# Comparing minibinder variants against corrinoid adenosyltransferase

The target was corrinoid adenosyltransferase from Alphaproteobacteria.

Target sequence: MKAKLYTRKGDGGKTSLFSGRRAEKFDPRVAAVGDLDELSASIGLARIAYPPSNDLLRSIQRALYVISAIVSAELRSIDVKFDAAEVEALEVEIDRLTAELPELSEFILPGDAEPSCRLHMTRAVARRAERAVAALAEPAPPKSVLAYLNRLSDLLFVMGRQADHTQGKEDVTQHA

Starting binder sequence: GNKEKIAELMEILEDILKNRDFEKIEKVLDLVEEIVELADKDDKEDVETVIKASYLLSQYLVYN

Here is the predicted structure of the unmutated complex.
Amino acid sequence: MKAKLYTRKGDGGKTSLFSGRRAEKFDPRVAAVGDLDELSASIGLARIAYPPSNDLLRSIQRALYVISAIVSAELRSIDVKFDAAEVEALEVEIDRLTAELPELSEFILPGDAEPSCRLHMTRAVARRAERAVAALAEPAPPKSVLAYLNRLSDLLFVMGRQADHTQGKEDVTQHA
Amino acid sequence: GNKEKIAELMEILEDILKNRDFEKIEKVLDLVEEIVELADKDDKEDVETVIKASYLLSQYLVYN
């Protein structure tokens, strides 16, 4: 059988792909990249469930593609552009959404919709990915990458609030 | 020049991934390292190629 449906190379807790000096360099990076890949997939589900933020969430998936490339490469010589402007773009969106939302106490009440549930699940995945990336050393990830992942979890939180708020706004309209 | 060599290395890398040849991790690592070494950091196309090669490496590592 030429096609492999599985490999046993990881069965011992360390694959043959990571034996020797190169394996020591890549082990924590593989874990971080796996978490980033899950995050991007989770954003895909949330994006479909919450069309109002589809374009923003797609742009975030593109940023995660670059972040995955930075994290997976043990490269010191290439100045891959991931700068403060990427973080600032998220901060602008957080501020815009927050300004349009009521005080938090009203928004905590029951009534969550599927989009907000998916966005909050995605936030949990983002926080796990942030921890995995933050744990990397030699080289450590760029500070802008860490700031981006931190802000992303804040954005996903306020986006989930927006999703629930839109549902509540429609209920008020129905009673007028 | 370097752009032709980079393109040749990318083609080999993509063929390894397309054929699901999971036994070639050392070759994949060497290919990515050589692409990075040849790339001009001030050339936008070369930087984009490095990002793509690094991402393909990540997919190879995660899904082997």

All structures and binding outcomes here were computed rather than measured.

## Step 1: Ser54Arg

Binder Ser54, in helix 3, touched target Ala69 and made a backbone hydrogen bond with target Ser72. With arginine, predicted binding was reduced relative to the starting design, which remained the baseline (the best design so far). The variant could not be placed reliably, perhaps because arginine was too long for this close approach.

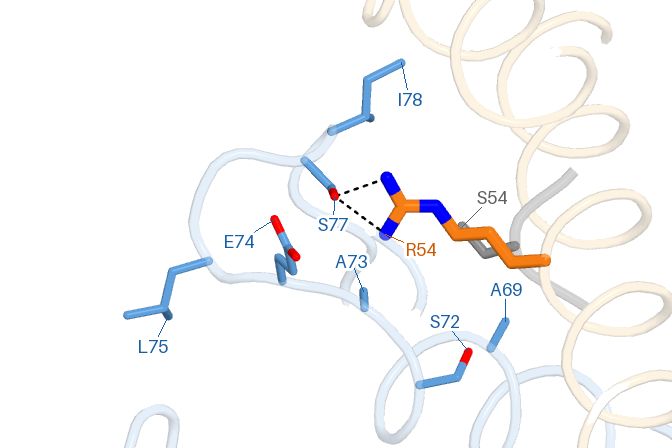
Ser54Arg with target Ala69, Ser72, Ala73, Glu74, Leu75, Ser77 and Ile78, showing the old side chain in gray, the new in orange and target residues in blue. Each close-up shows one of several predicted models, with close polar atoms joined by dashes; the description keeps to bonds found in a majority of the models.

## Step 2: Gln59Ile

Binder Gln59, in helix 3, grazed target Asp37. Isoleucine was disfavored by the calculation and left the binding mode uncertain. Its branching near the backbone may have fitted poorly.

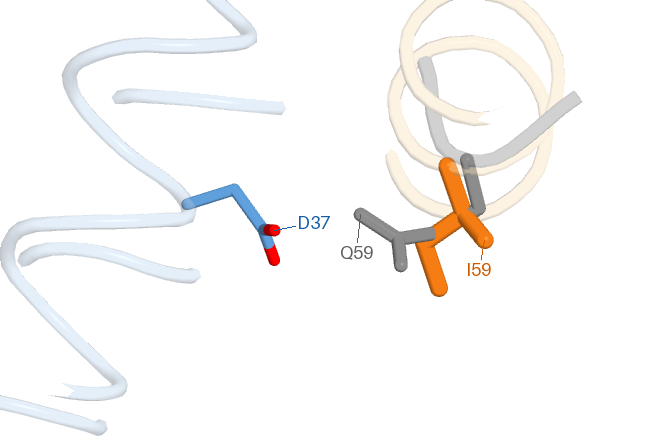
Gln59Ile with target Asp37.

## Step 3: Glu26Arg

Binder Glu26, in helix 2, formed a salt bridge with target Arg22. Reversing its charge lowered predicted affinity. No dependable pose emerged, but a positive side chain may have been unwelcome near the target's arginines.

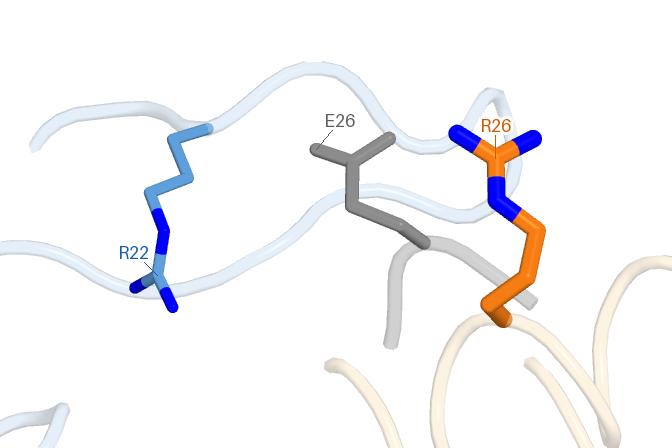
Glu26Arg with target Arg22.

## Step 4: Ser58Gly

Binder Ser58, in helix 3, rested against target Val33. The glycine variant was predicted to bind more tightly and became the baseline.

Gly58 only brushed target Val33 and Ser72. The binder shifted, losing its Leu29 contact with target Arg22 and its Ser54 hydrogen bond. Although glycine usually destabilizes helices, removing the side chain may have let this one settle better against the target.

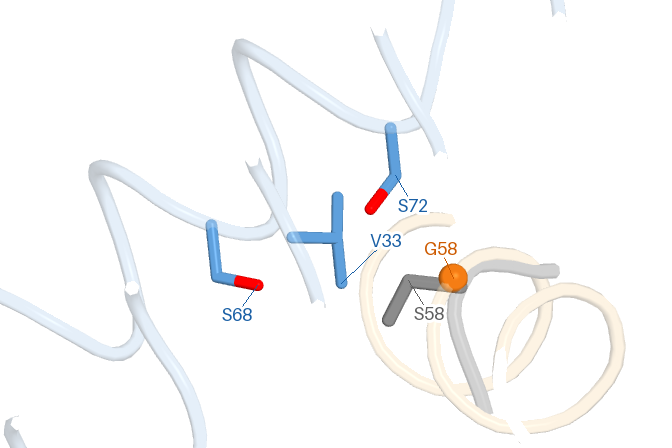
Ser58Gly with target Val33, Ser68 and Ser72.

## Step 5: Ile51His + Tyr55Glu

In binder helix 3, Ile51 contacted target Tyr65 and Val80, while Tyr55 lay against target Tyr65, Ser68 and Ala69. The modelled interface deteriorated with the pair of swaps.

In a different pose, His51 met target Leu109 and Ala113, and Glu55 had no consistent partner. Polar replacements probably suited the original patch poorly, though neither swap could be blamed individually.

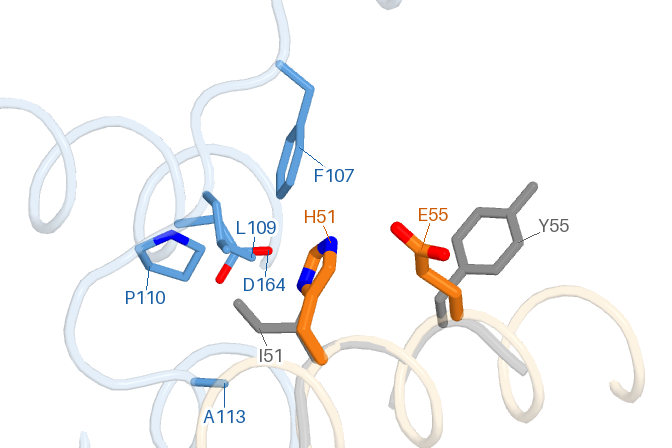
Ile51His + Tyr55Glu with target Phe107, Leu109, Pro110, Ala113 and Asp164, the old binder overlaid on the new pose.

## Step 6: Tyr55Ile

Binder Tyr55, covering target Tyr65, Ser68 and Ala69, was next replaced alone. Predicted affinity was much lower, and no trustworthy placement was found. Hydrophobicity alone apparently could not substitute for tyrosine's broad, flat ring.

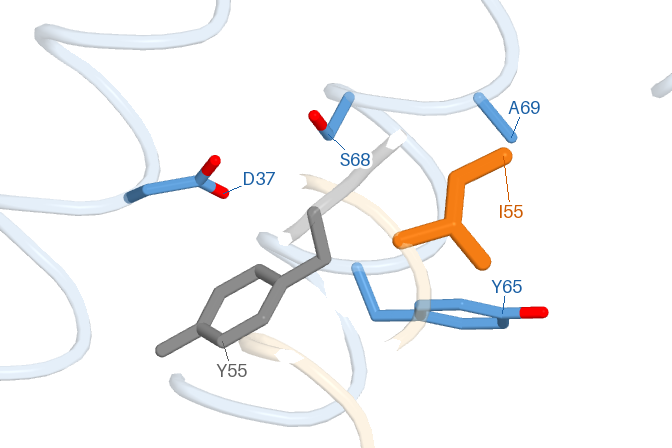
Tyr55Ile with target Asp37, Tyr65, Ser68 and Ala69.

## Step 7: Asn64Glu

Asn64, at the binder's C-terminus, had no lasting target contact. Predicted binding was essentially unchanged, so asparagine stayed. Glu64 reached target Thr15, but a contact from a presumably mobile chain end may have been worth little.

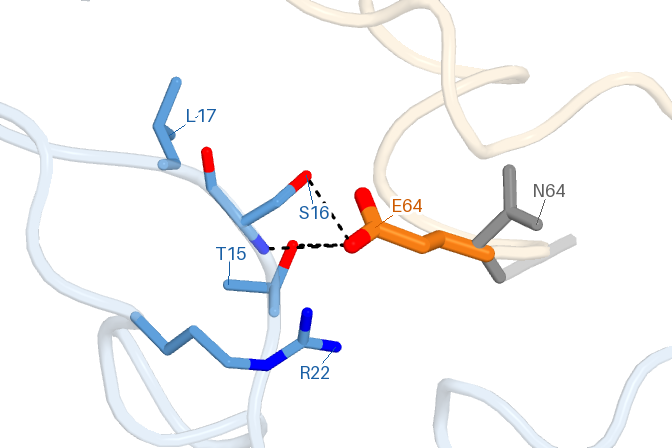
Asn64Glu with target Thr15, Ser16, Leu17 and Arg22.

## Step 8: Leu57Asn

Binder Leu57, in helix 3, only skimmed target Ser72. Asparagine was strongly disfavored by the calculation, and the docking became uncertain. Leucine may have supported the binder's own fold, a role ill suited to polar asparagine, a poor helix former.

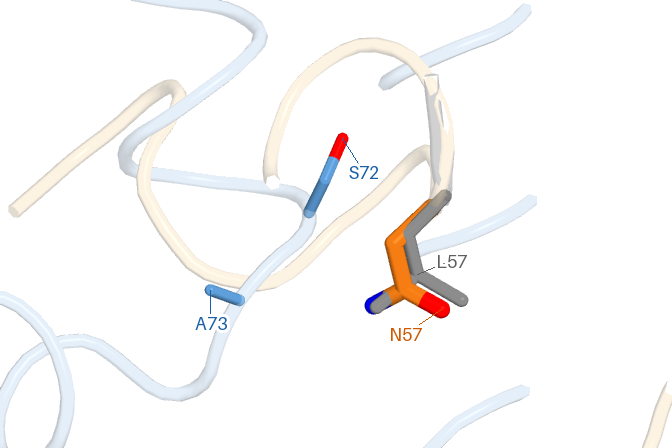
Leu57Asn overlaid on the baseline pose, with target Ser72 and Ala73.

## Step 9: Arg20Val

Arg20 sat in a binder loop without a regular target partner. The valine variant was predicted to bind far more weakly and had no reliable pose. The interface contacts did not explain this.

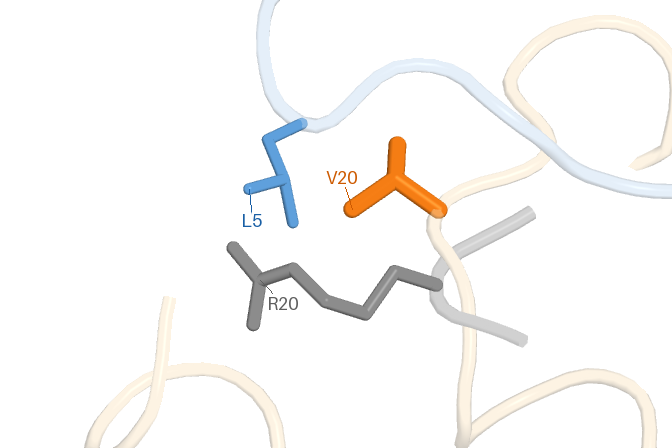
Arg20Val overlaid on the baseline pose, with target Leu5.

## Step 10: Leu61Glu

Binder Leu61, late in helix 3, made a hydrophobic contact with target Val30. The modelled interface deteriorated sharply with glutamate.

The binder adopted another pose, with Glu61 forming salt bridges to target Arg123 and Arg127. The original nonpolar site probably could not accommodate a charge, and the new pairings did not compensate.

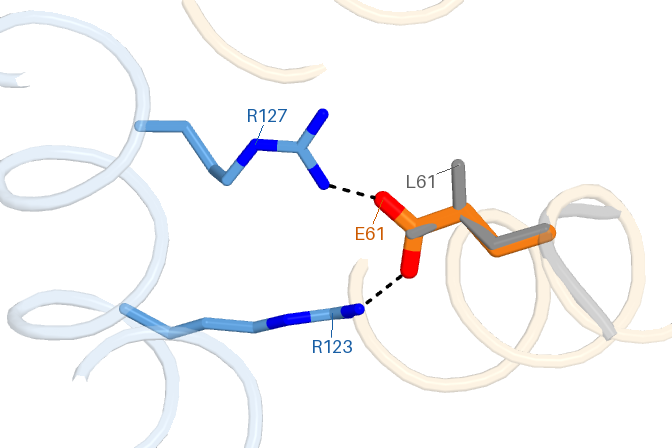
Leu61Glu with target Arg123 and Arg127, the old binder overlaid on the new pose.

## Step 11: Lys41Asp

Lys41, in a binder loop, made no persistent contact with the target. Aspartate greatly reduced predicted binding. The resulting complex was poorly defined, and the contacts offered no explanation.

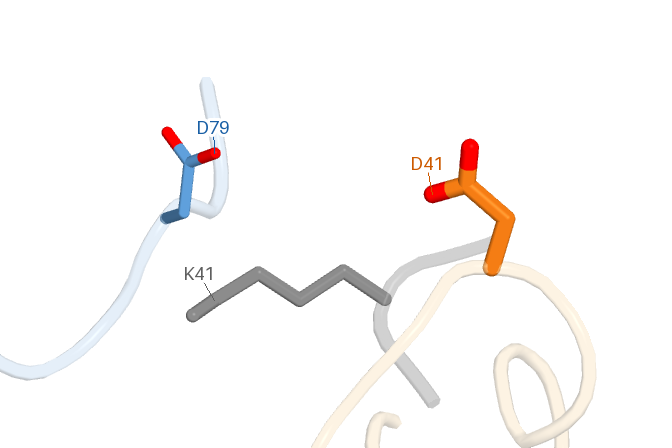
Lys41Asp overlaid on the baseline pose, with target Asp79.

## Step 12: Tyr55Trp + Gly58Tyr

Both swaps enlarged binder helix 3, where Tyr55 touched target Tyr65, Ser68 and Ala69, and Gly58 grazed target Val33 and Ser72. Predicted affinity was far lower, with no convincing pose. The added bulk may have held the helix off the target, although the two effects were not separated.

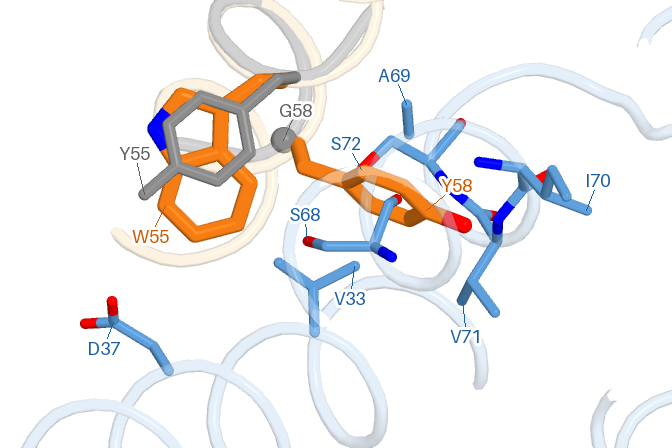
Tyr55Trp + Gly58Tyr overlaid on the baseline pose, with target Val33, Asp37, Ser68, Ala69, Ile70, Val71 and Ser72.

## Step 13: Gly58Gln + Asn64Gln

Binder Gly58 lightly touched target Val33 and Ser72, whereas terminal Asn64 had no stable partner. The calculation strongly disfavored the pair and could not place the binder securely. Crowding at position 58 seemed the likelier cause, since position 64 had tolerated glutamate, but neither glutamine was tested alone.

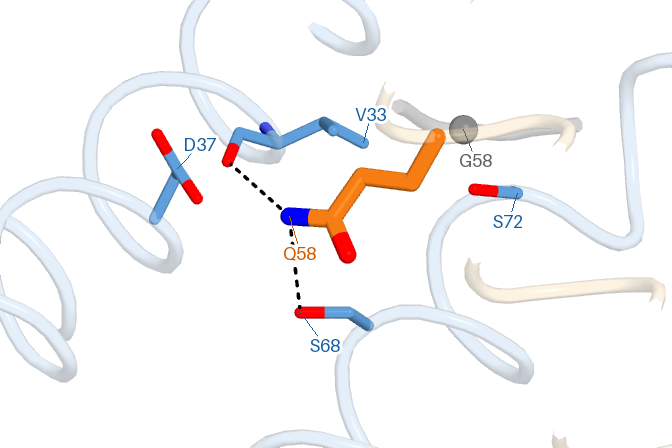
Gly58Gln with target Val33, Asp37, Ser68 and Ser72.

## Step 14: Gln59Met

In the baseline, binder Gln59 made only glancing contact with target Val33 and Asp37. The methionine variant was predicted to bind much more tightly and became the baseline, retaining Gly58.

Met59 packed against target Asp37. Its flexible, unbranched chain may have followed the surface better than polar glutamine or branched isoleucine, though isoleucine had been tested with Ser58 still present.

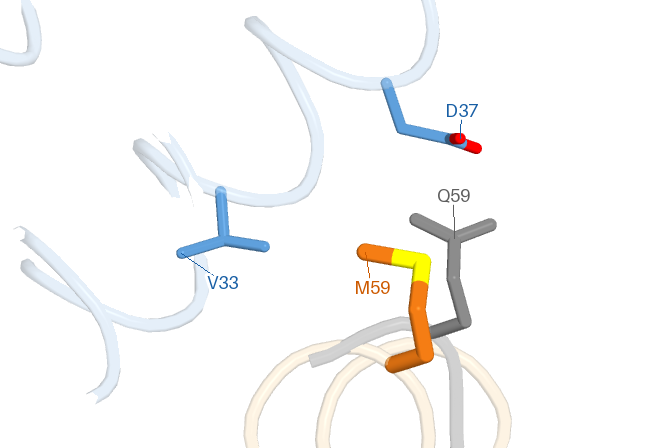
Gln59Met with target Val33 and Asp37.

## Step 15: Glu26Arg

This swap was repeated on the current baseline, where binder Glu26 no longer had a steady target partner. Predicted binding was again reduced.

Arg26 found no partner either, and the binder shifted, losing the contact between its Ile25 and target Arg21. With no salt bridge to break, longer-range repulsion from the target's arginines was a plausible reason for both results.

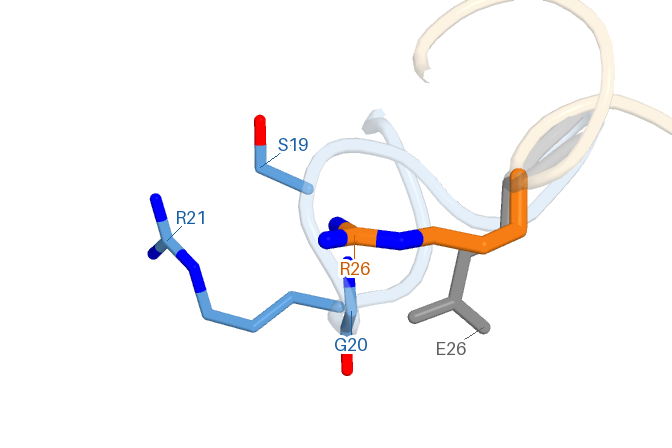
Glu26Arg with target Ser19, Gly20 and Arg21.

## Step 16: Glu26Asp + Val36Ala

Two side chains in binder helix 2 were shortened: Glu26, which lacked a consistent contact, and Val36, which leaned on target Ile78. The modelled interface improved, and both swaps joined the baseline.

Asp26 remained unpaired, and Ala36 still touched target Ile78. Alanine's preference for helices might have helped, but the contacts did not reveal why the pair was favored or which swap mattered.

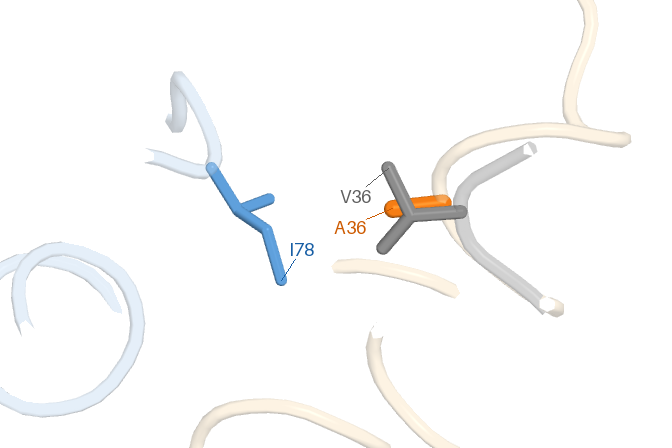
Val36Ala with target Ile78.

## Step 17: Asp26Gln

Binder Asp26, with no regular target contact, was exchanged for neutral glutamine. Predicted affinity was about the same, and aspartate was kept. Gln26 just reached target Arg76. A negative charge therefore seemed dispensable here, even though arginine had been disfavored.

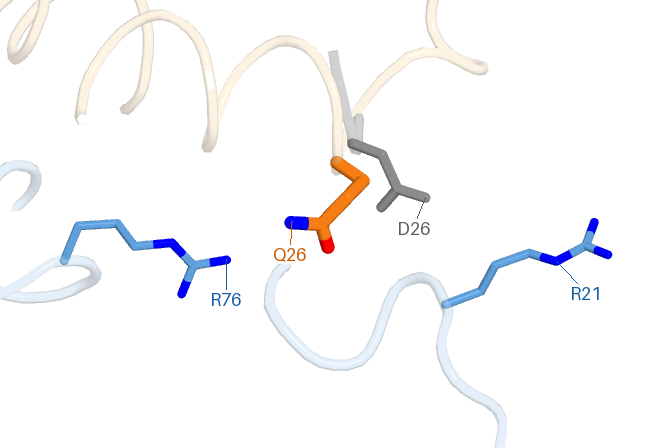
Asp26Gln with target Arg21 and Arg76.

## Step 18: Gly58Val

Binder Gly58, in faint contact with target Val33 and Ser72, was now swapped alone. The valine variant was predicted to bind far more weakly, so glycine stayed.

Val58 pressed against target Val30, Val33 and Ser72, and the pose shifted. Binder Val50 gained target Ile78, while binder Ile51 traded target Tyr65 for Ala73 and Ile78. Binder Leu29 and Ala36 lost target Arg76 and Ile78, respectively. Valine probably acted as a wedge, adding local contacts while disturbing the wider fit.

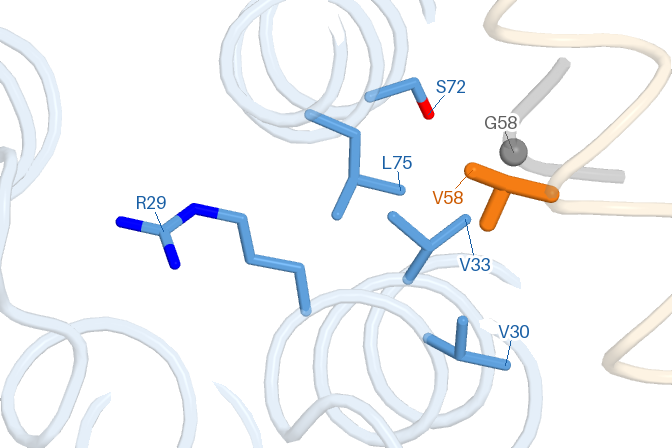
Gly58Val with target Arg29, Val30, Val33, Ser72 and Leu75.

## What the predictions favored

The best design came from step 16 and carried Glu26Asp + Val36Ala + Ser58Gly + Gln59Met. Its predicted affinity was far higher than the starting design's, and its interface was modelled with confidence.

Final binder sequence: GNKEKIAELMEILEDILKNRDFEKIDKVLDLVEEIAELADKDDKEDVETVIKASYLLGMYLVYN

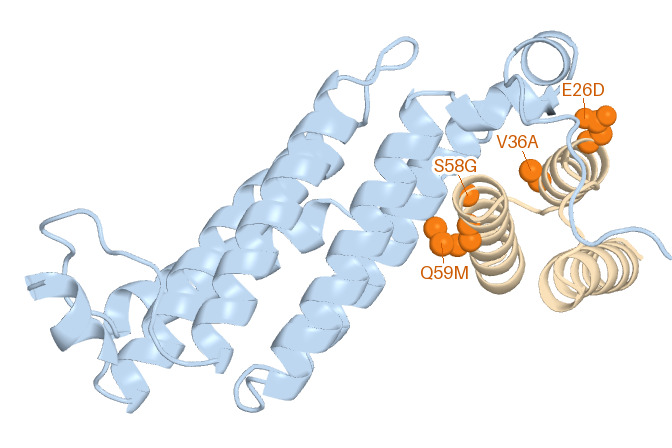
The final complex, with the target pale blue, the binder pale orange and side chains that differ from the start as orange spheres.

Binder helix 3 carried most of the interface. Its Ile51, Ser54 and Tyr55 covered target Tyr65, Val66, Ser68, Ala69 and Ala73. Its Leu61 met target Val30, and its Val62 met target Val33 and Gly34. Binder Met59 and Tyr63 both lay against target Asp37, with Tyr63 adding a hydrogen bond. From binder helix 2, Leu29 and Glu33 engaged target Arg76, the latter through a salt bridge, while Ala36 touched target Ile78.

The predictions favored a closely fitting, largely nonpolar binder face: aliphatic side chains at 51 and 61, a small residue at 54, tyrosine at 55, glycine at 58 and flexible methionine at 59. They disfavored bulk at 58, arginine at 26 or 54, isoleucine at 55 or 59, and glutamate at 61. They also favored keeping binder Arg20, Lys41 and Leu57, despite little or no direct contact with the target.